# Mutating a nanobody against a DnaA C-terminal domain-containing protein

The target is a bacterial chromosomal replication initiator DnaA C-terminal domain-containing protein.

Target sequence: MPDIFHAVDSVFGNDPTLARVLKIYLCRQHTVEKLKVIGTNFGISASAVSHACKRVTDRIRINSKLRKKIEKINKKLNRSRSKT

Starting nanobody, numbered sequentially along the chain: QVQLVESGGGSAQPGGSLRLSCAVSGSTSSIDAVGWFRQAPGKQRELVARIYSLGGEKNYADSVKGRFTISRDNGWNTVYLQSNSLKPEDSAVYYCNVDLFYSETGPGGDYWGQGTQVTVSS

Predicted starting complex, target first:
């Protein structure tokens, strides 16, 4: 998870609300952790994690600028993991 | 927790304008969307306009497109509905609504203000 948080902050660090919800989303996308475990890292329930992820997915689908920024983060994460 | 206080309602003549305000306080870090809904007597509450925090997208009901504009001020402290070219059919109680990505203590929920009356004379 720390590599995910760093990557999000590098793109969205000046928007704390946006960065936090994207960290939740990307933890769900890039880890095998259960929703409850992800939620514990953010002080929220598993249901809250599920709700947040659904909302972010819907927003990415319809907002191309947001989608491109998410792709940039995914690229950073994949590149970091490949070199390790 | 989020608290909402609407203001700016009142009477207008047809073709007039009103600017509704929603003061948002409390825990605003998980806001997904802020919206304006309205309910006329004997009708179901309907969405008028919504603005999203993620990406800044705005949605409008077809009946208000081109006449109403939703906007926000710094940091989601105030959300506005600029209501131009008002018609008698716009008469309703207007409600501010905040929808959260999540709640810290449980499932995400939505919050409503008390409402502000808009009356457009015929």
């Amino acid at each position: 998870m720390p590599d995910i948080f760093h990557a999000v902050d590098s793109v969205f660090g000046n928007d704390p609300t946006l960065a936090r919800v994207l960290k939740i989303y990307l933890c769900r996308q890039h880890t095998v952790e259960k929703l409850k475990v992800i939620g514990t890292n953010f002080g929220i329930s598993a249901s809250a994690v599920s709700h947040a992820c659904k909302r972010v997915t819907d927003r990415i689908r319809i907002n191309s600028k947001l989608r491109k920024k998410i792709e940039k983060i995914n690229k950073k994460l994949n590149r970091s993991r490949s070199k390790t | 927790q989020v608290q909402l206080v609407e203001s700016g309602g009142g009477s207008a003549q047809p073709g007039g304008s009103l600017r509704l305000s929603c003061a948002v306080s409390g825990s605003t870090s998980s806001i997904d969307a802020v919206g304006w809904f309205r309910q006329a007597p004997g009708k179901q509450r309907e969405l008028v306009a919504r603005i999203y925090s993620l990406g800044g997208e705005k949605n409008y009901a077809d009946s208000v497109k081109g006449r109403f504009t939703i906007s926000r001020d710094n940091g989601w402290n105030t959300v506005y509905l600029q209501s131009n070219s008002l018609k008698p059919e716009d008469s309703a109680v207007y409600y501010c609504n905040v929808d959260l990505f999540y709640s810290e203590t449980g499932p995400g929920g939505d919050y409503w203000g008390q409402g502000t009356q808009v009356t457009v004379s015929s």

All structures and binding outcomes here come from computational prediction, and none has been measured.

## 1. S30G, E57D and G108Q

With S30G, E57D and G108Q together, predicted affinity rises over the starting design. In CDR2, E57 rests against target I62. The shorter D57 keeps the charge and that contact, and also packs against and hydrogen bonds to target N63. Position 30 in CDR1 grazes target T17 as either residue, while Q108 in CDR3 gains a light touch on target R55.

Elsewhere, binder E104 picks up hydrogen bonds to target S45 and S47, the binder's G106 backbone bonds to target R55, and binder Y102 leaves target A48. This comparison cannot divide the credit among the mutations. All three are carried forward in the new incumbent, the best design so far.

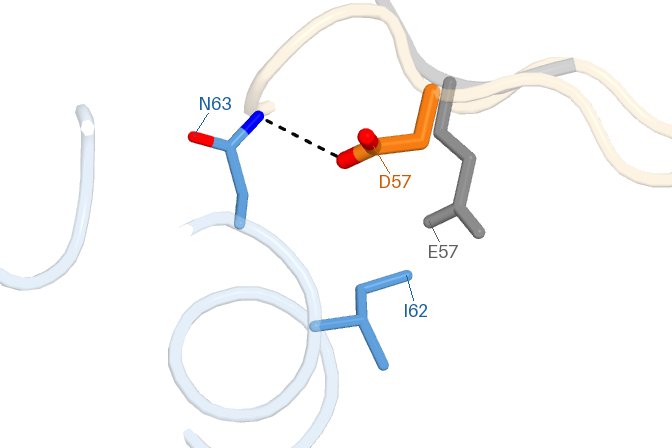
E57D beside target I62 and N63, with the old side chain in gray, the new one in orange and target residues in blue. Throughout, dashed lines are the polar contacts of just the one model drawn; the text counts only contacts that most of the models share.

## 2. D57A, L100K and F101Y

Combining D57A, L100K and F101Y gives a far poorer predicted binder. The candidate cannot be placed reliably on the target, so only the old contacts offer clues. Alanine cannot make D57's hydrogen bond to target N63. Lysine adds a positive charge where L100's backbone bonds to the positive target R55, and tyrosine adds a hydroxyl to a ring that lies against target V21 and R55. Any of these could contribute, and none is kept.

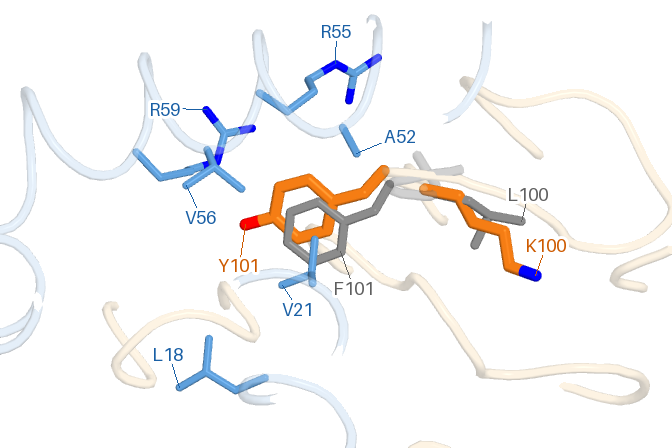
F101Y and L100K, shown with target L18, V21, A52, R55, V56 and R59.

## 3. L100P

L100P, in CDR3, comes out behind the incumbent in the prediction. The backbone hydrogen bond from this position to target R55 survives, but binder E104 loses its bond to target S47. Proline restricts the backbone, so it may alter how the rest of the loop lies.

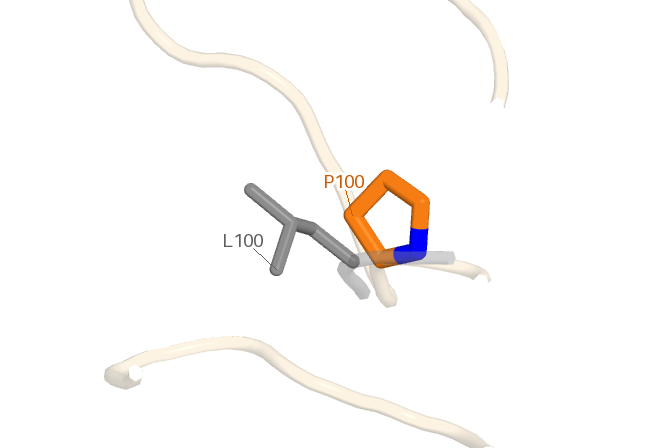
Close-up of L100P, with no target residue near enough to draw.

## 4. L54Y, D99Y and G106Y

The modelled interface deteriorates sharply with L54Y, D99Y and G106Y, and no dependable binding mode emerges. In the incumbent, L54 of CDR2 nestles among target L18, L22, V56, R59 and L66, a mostly hydrophobic site that may be too tight for tyrosine. In CDR3, D99Y removes a negative charge beside target R55, and G106Y adds bulk where the backbone bonds to that arginine. Their separate effects are unknown.

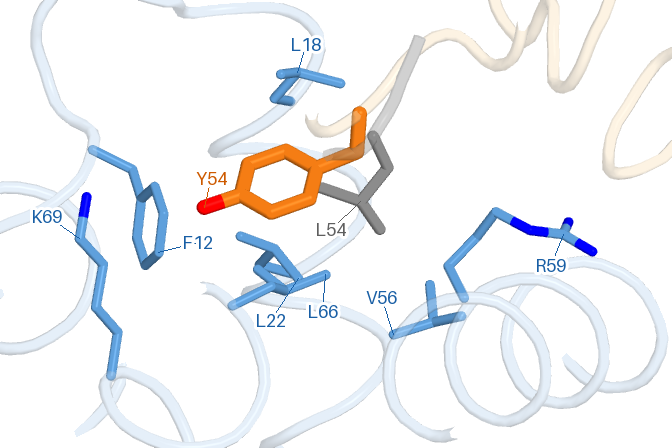
L54Y overlaid on the earlier design's pose, among target F12, L18, L22, V56, R59, L66 and K69.

## 5. S103L

Predicted affinity falls with S103L. The backbone of this CDR3 serine hydrogen bonds to target H51, whereas the leucine only brushes target A48. The bonds from binder E104 to target S47 and from binder G106 to target R55 also disappear. A larger, nonpolar side chain seems to unsettle this stretch of loop while adding little packing.

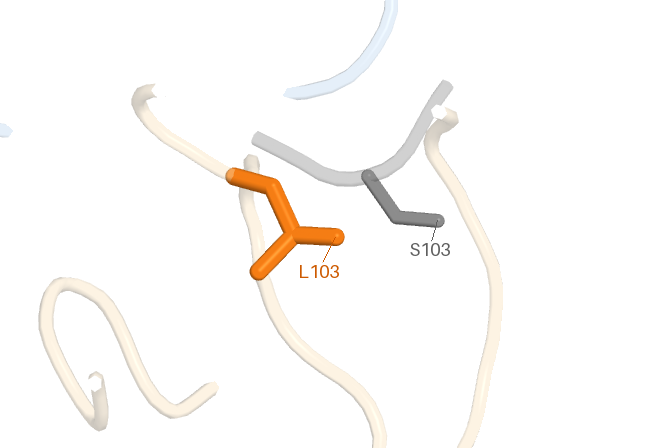
S103L with the old binder overlaid on the new pose and no target residue within drawing range.

## 6. Y102Q

Y102Q is computed to be strongly unfavorable, leaving no trustworthy placement for the nanobody. The incumbent's Y102, in CDR3, covers target V21, I24, I44 and A52. Glutamine is polar and flexible and lacks a broad ring to lay over these nonpolar side chains. Because the mutation comes alone, it points to Y102 as an anchor.

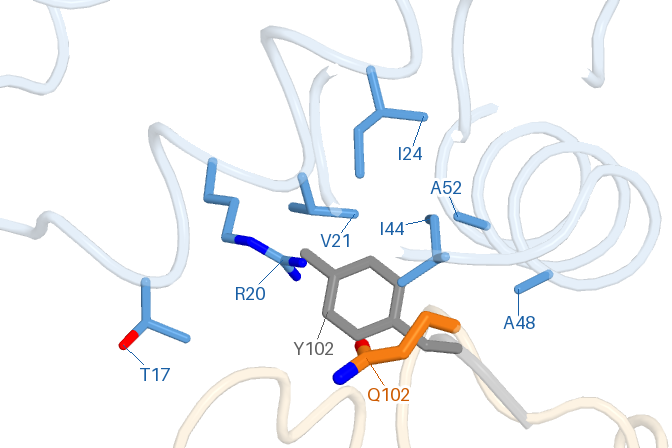
Y102Q among target T17, R20, V21, I24, I44, A48 and A52.

## 7. G30N

G30N makes the nanobody a poorer predicted binder. Both residues merely skim target T17, yet the binder shifts on the target. Its Y102 trades target V21 for A48, its F101 gains target V56, and its E104 exchanges hydrogen bonds to target S45 and S47 for packing on I44. Glycine may permit a CDR1 shape that asparagine disfavors, though the local contact does not explain the result.

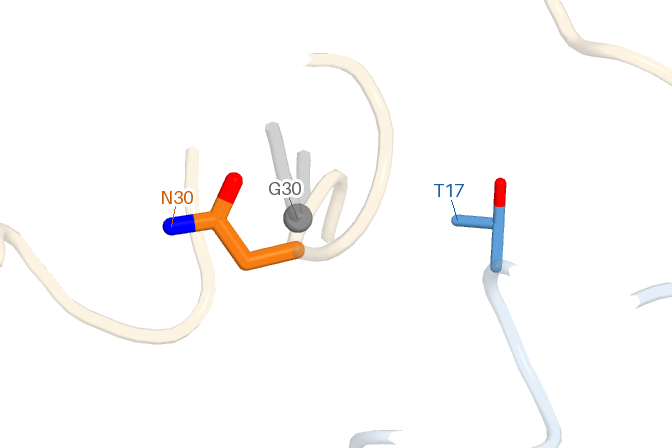
G30N next to target T17.

## 8. D57E

Restoring the original glutamate with D57E lowers predicted affinity. D57 packs against target I62 and N63 and hydrogen bonds to N63, while E57 makes only glancing contact with either. Binder E104 and G106 also lose their hydrogen bonds, although F101 and Y102 gain some packing.

This reversal isolates one mutation from the first candidate and supports aspartate in this background. The charge is identical, so the shorter side chain probably positions its carboxylate better.

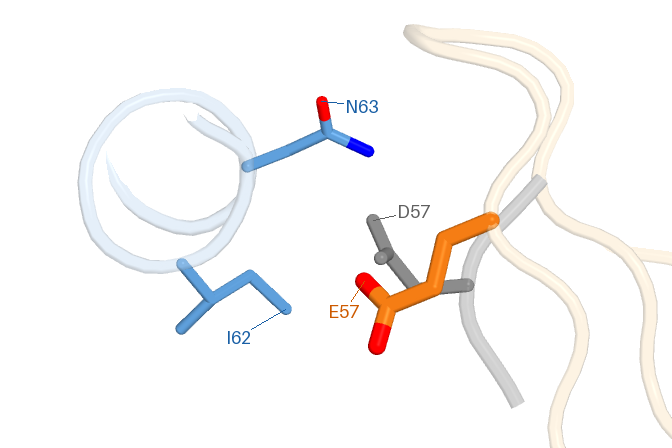
D57E alongside target I62 and N63.

## 9. S29G

The modelled interface improves with S29G, and this candidate becomes the incumbent. In the preceding incumbent, S29 of CDR1 has no consistent contact, and the glycine just grazes target V21.

The larger changes are in CDR3. D99 now packs against target R55, and F101 gains packing on target L18 and a backbone hydrogen bond to target H51. Meanwhile Y102 loses target V21, and E104 loses its bonds to target S45 and S47, which shows that those bonds are dispensable. A smaller, more flexible CDR1 may let CDR3 settle differently.

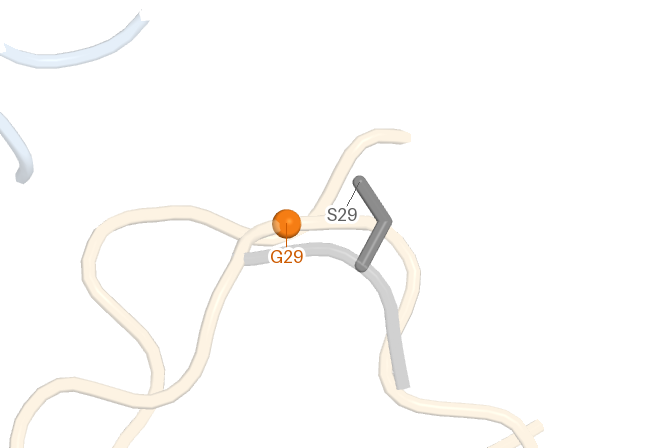
Close-up of S29G, with no target residue close enough to appear.

## 10. L100Y

In the prediction, L100Y comes out behind. L100 now only lightly touches target H51 and R55. Y100 makes a backbone hydrogen bond to R55, and binder E104 regains contact with target S45 and S47. However, D99's packing on target R55 and F101's contacts with target L18 and H51 vanish. These are the CDR3 gains that accompanied S29G, which suggests that position 100 matters through how it arranges its neighbors.

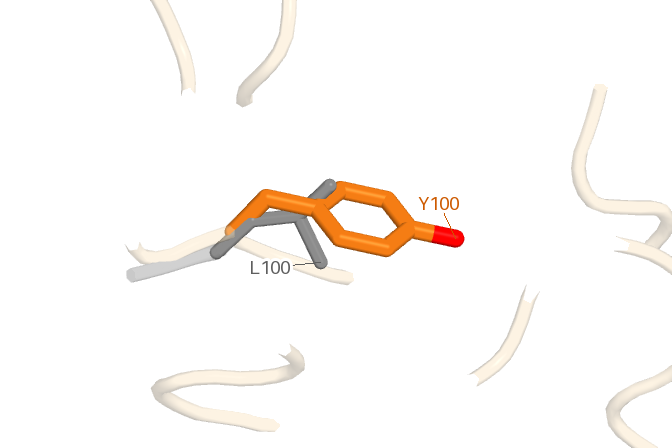
Close-up of L100Y, with no target residue nearby to draw.

## 11. D32S

Predicted affinity rises with D32S, which is carried forward in a new incumbent. D32 in CDR1 packs on target R55 and forms salt bridges with both R55 and R59, whereas serine retains only a faint contact with R55. In exchange, binder D57 gains a salt bridge to target R59.

One reading is that the two aspartates compete for that arginine and D57 is the better placed partner. Burying a charge also costs it hydration, so a salt bridge need not be a net benefit.

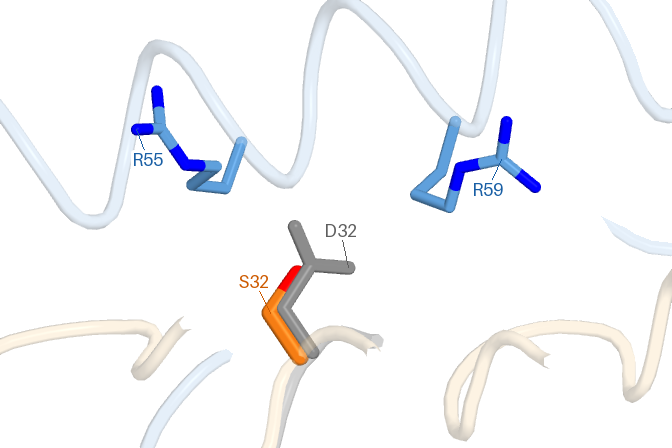
D32S with target R55 and R59.

## 12. S53T

The CDR2 mutation S53T is computed to be unfavorable. Serine and threonine both just brush target L18, but binder D57 loses its packing on target N63, and binder Q108 its packing on target S47. Threonine's branch may nudge the loop, although the unchanged local contact offers no clear explanation.

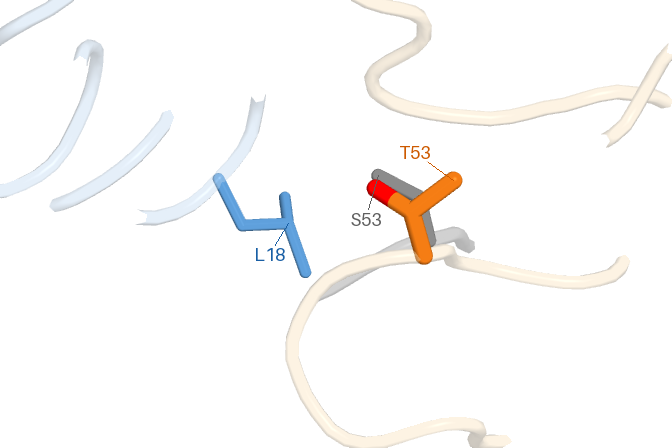
S53T beside target L18.

## 13. L54I, D99P and G109I

Together, L54I, D99P and G109I send predicted affinity steeply down, and the complex has no convincing arrangement. Isoleucine stays hydrophobic but branches closer to the backbone than leucine, so it may fit poorly among target L18, L22, V56 and L66. Proline removes the incumbent's salt bridge from D99 to target R55. G109I adds bulk to CDR3 where glycine skims target H51. No single cause can be picked out.

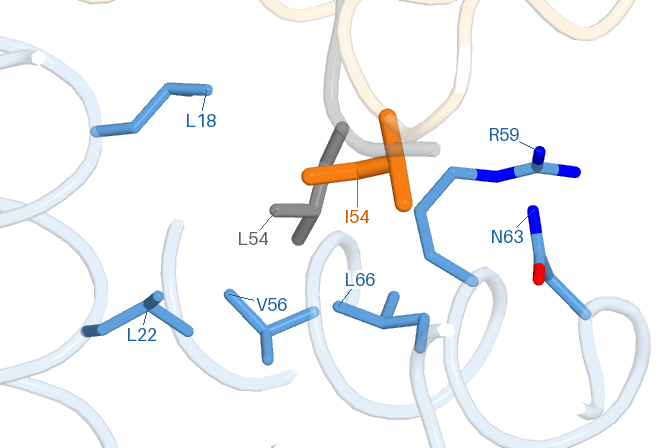
L54I superimposed on the earlier design's pose, with target L18, L22, V56, R59, N63 and L66.

## 14. Y52W, S53K and D99R

The candidate with Y52W, S53K and D99R falls far behind in the prediction and finds no reliable position on the target. Tryptophan enlarges the CDR2 ring that lies against target R59, and lysine puts a long, charged side chain near target L18. Arginine at 99 replaces a salt bridge to target R55 with a like charge. Repulsion and crowding are both plausible, but neither is tested alone.

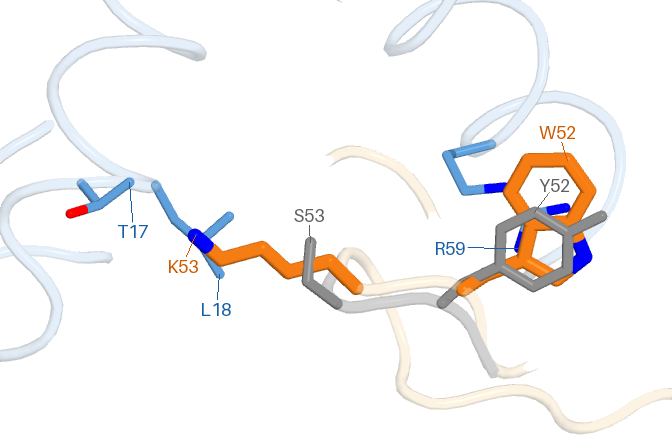
Y52W and S53K laid onto the earlier design's pose, with target T17, L18 and R59.

## 15. Y102W

With Y102W, the modelled interface deteriorates. The incumbent's tyrosine packs on target I24, I44, A48 and A52 and hydrogen bonds to R20. Tryptophan keeps that packing and extends it to R20 and V21, but lacks the hydrogen bond. Binder F101 also loses its bond to target H51 and its packing on V56, and binder Q108 leaves target S47.

Tryptophan preserves a binding mode where glutamine does not, so the site appears to favor an aromatic ring. The larger one may displace its neighbors.

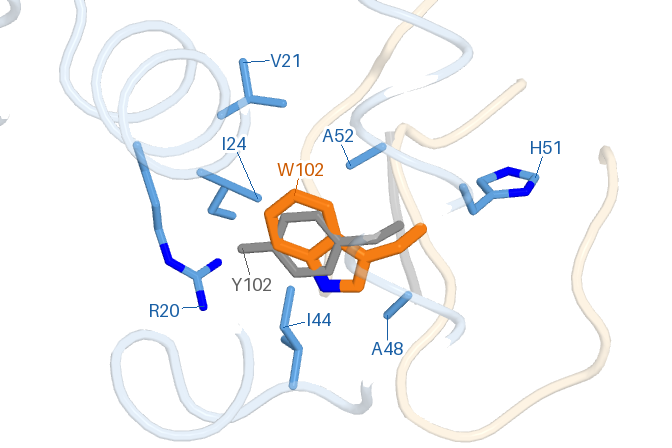
Y102W surrounded by target R20, V21, I24, I44, A48, H51 and A52.

## 16. L100Y

Tried again on an incumbent that now carries D32S, L100Y gives a much poorer predicted binder. Leucine's light contacts with target H51 and R55 give way to no lasting contact, and the nanobody shifts. Binder D99 again loses its packing on target R55, while F101 loses its bond to target H51 and its packing on V56. The steeper drop shows that a mutation's cost can depend on the sequence around it.

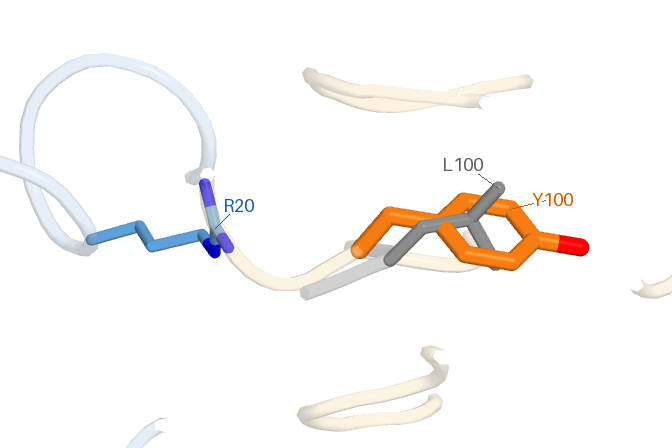
L100Y with the old binder superimposed on the new pose, shown with target R20.

## The resulting design

The best design overall is candidate 11, carrying S29G, S30G, D32S, E57D and G108Q. It is a far better predicted binder than the starting nanobody, although confidence in its modelled interface is only moderate.

Final sequence: QVQLVESGGGSAQPGGSLRLSCAVSGSTGGISAVGWFRQAPGKQRELVARIYSLGGDKNYADSVKGRFTISRDNGWNTVYLQSNSLKPEDSAVYYCNVDLFYSETGPQGDYWGQGTQVTVSS

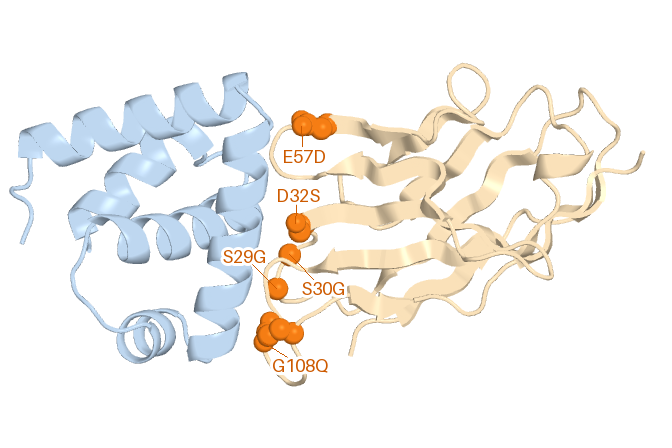
The whole final complex, with the target in pale blue, the binder in pale orange and side chains that differ from the start as orange spheres.

## What this target wants from a binder

The predictions favor nonpolar and aromatic side chains against the target's helices. Binder L54 sits among target L18, L22, V56 and L66, and F101 covers target L18, V21, R55 and V56. Binder Y102 lies over target I24, I44, A48 and A52 while bonding to R20. The evidence for tyrosine at 102 is direct, whereas positions 54 and 101 change only in combinations.

Around these anchors, the models favor well-placed acids. Binder D99 pairs with target R55, and the short D57 pairs with target R59 while bonding to N63. Binder Y52 also packs on R59, and Q108 rests on target S47, A48 and H51, though neither is tested alone.

Small residues are favored in CDR1, with glycine at 29 and 30 and serine in place of the acid at 32. The predictions argue against enlarging S53 or S103, putting proline or tyrosine at 100, and lengthening D57. Less certainly, they also discourage adding positive charge near the target's arginines.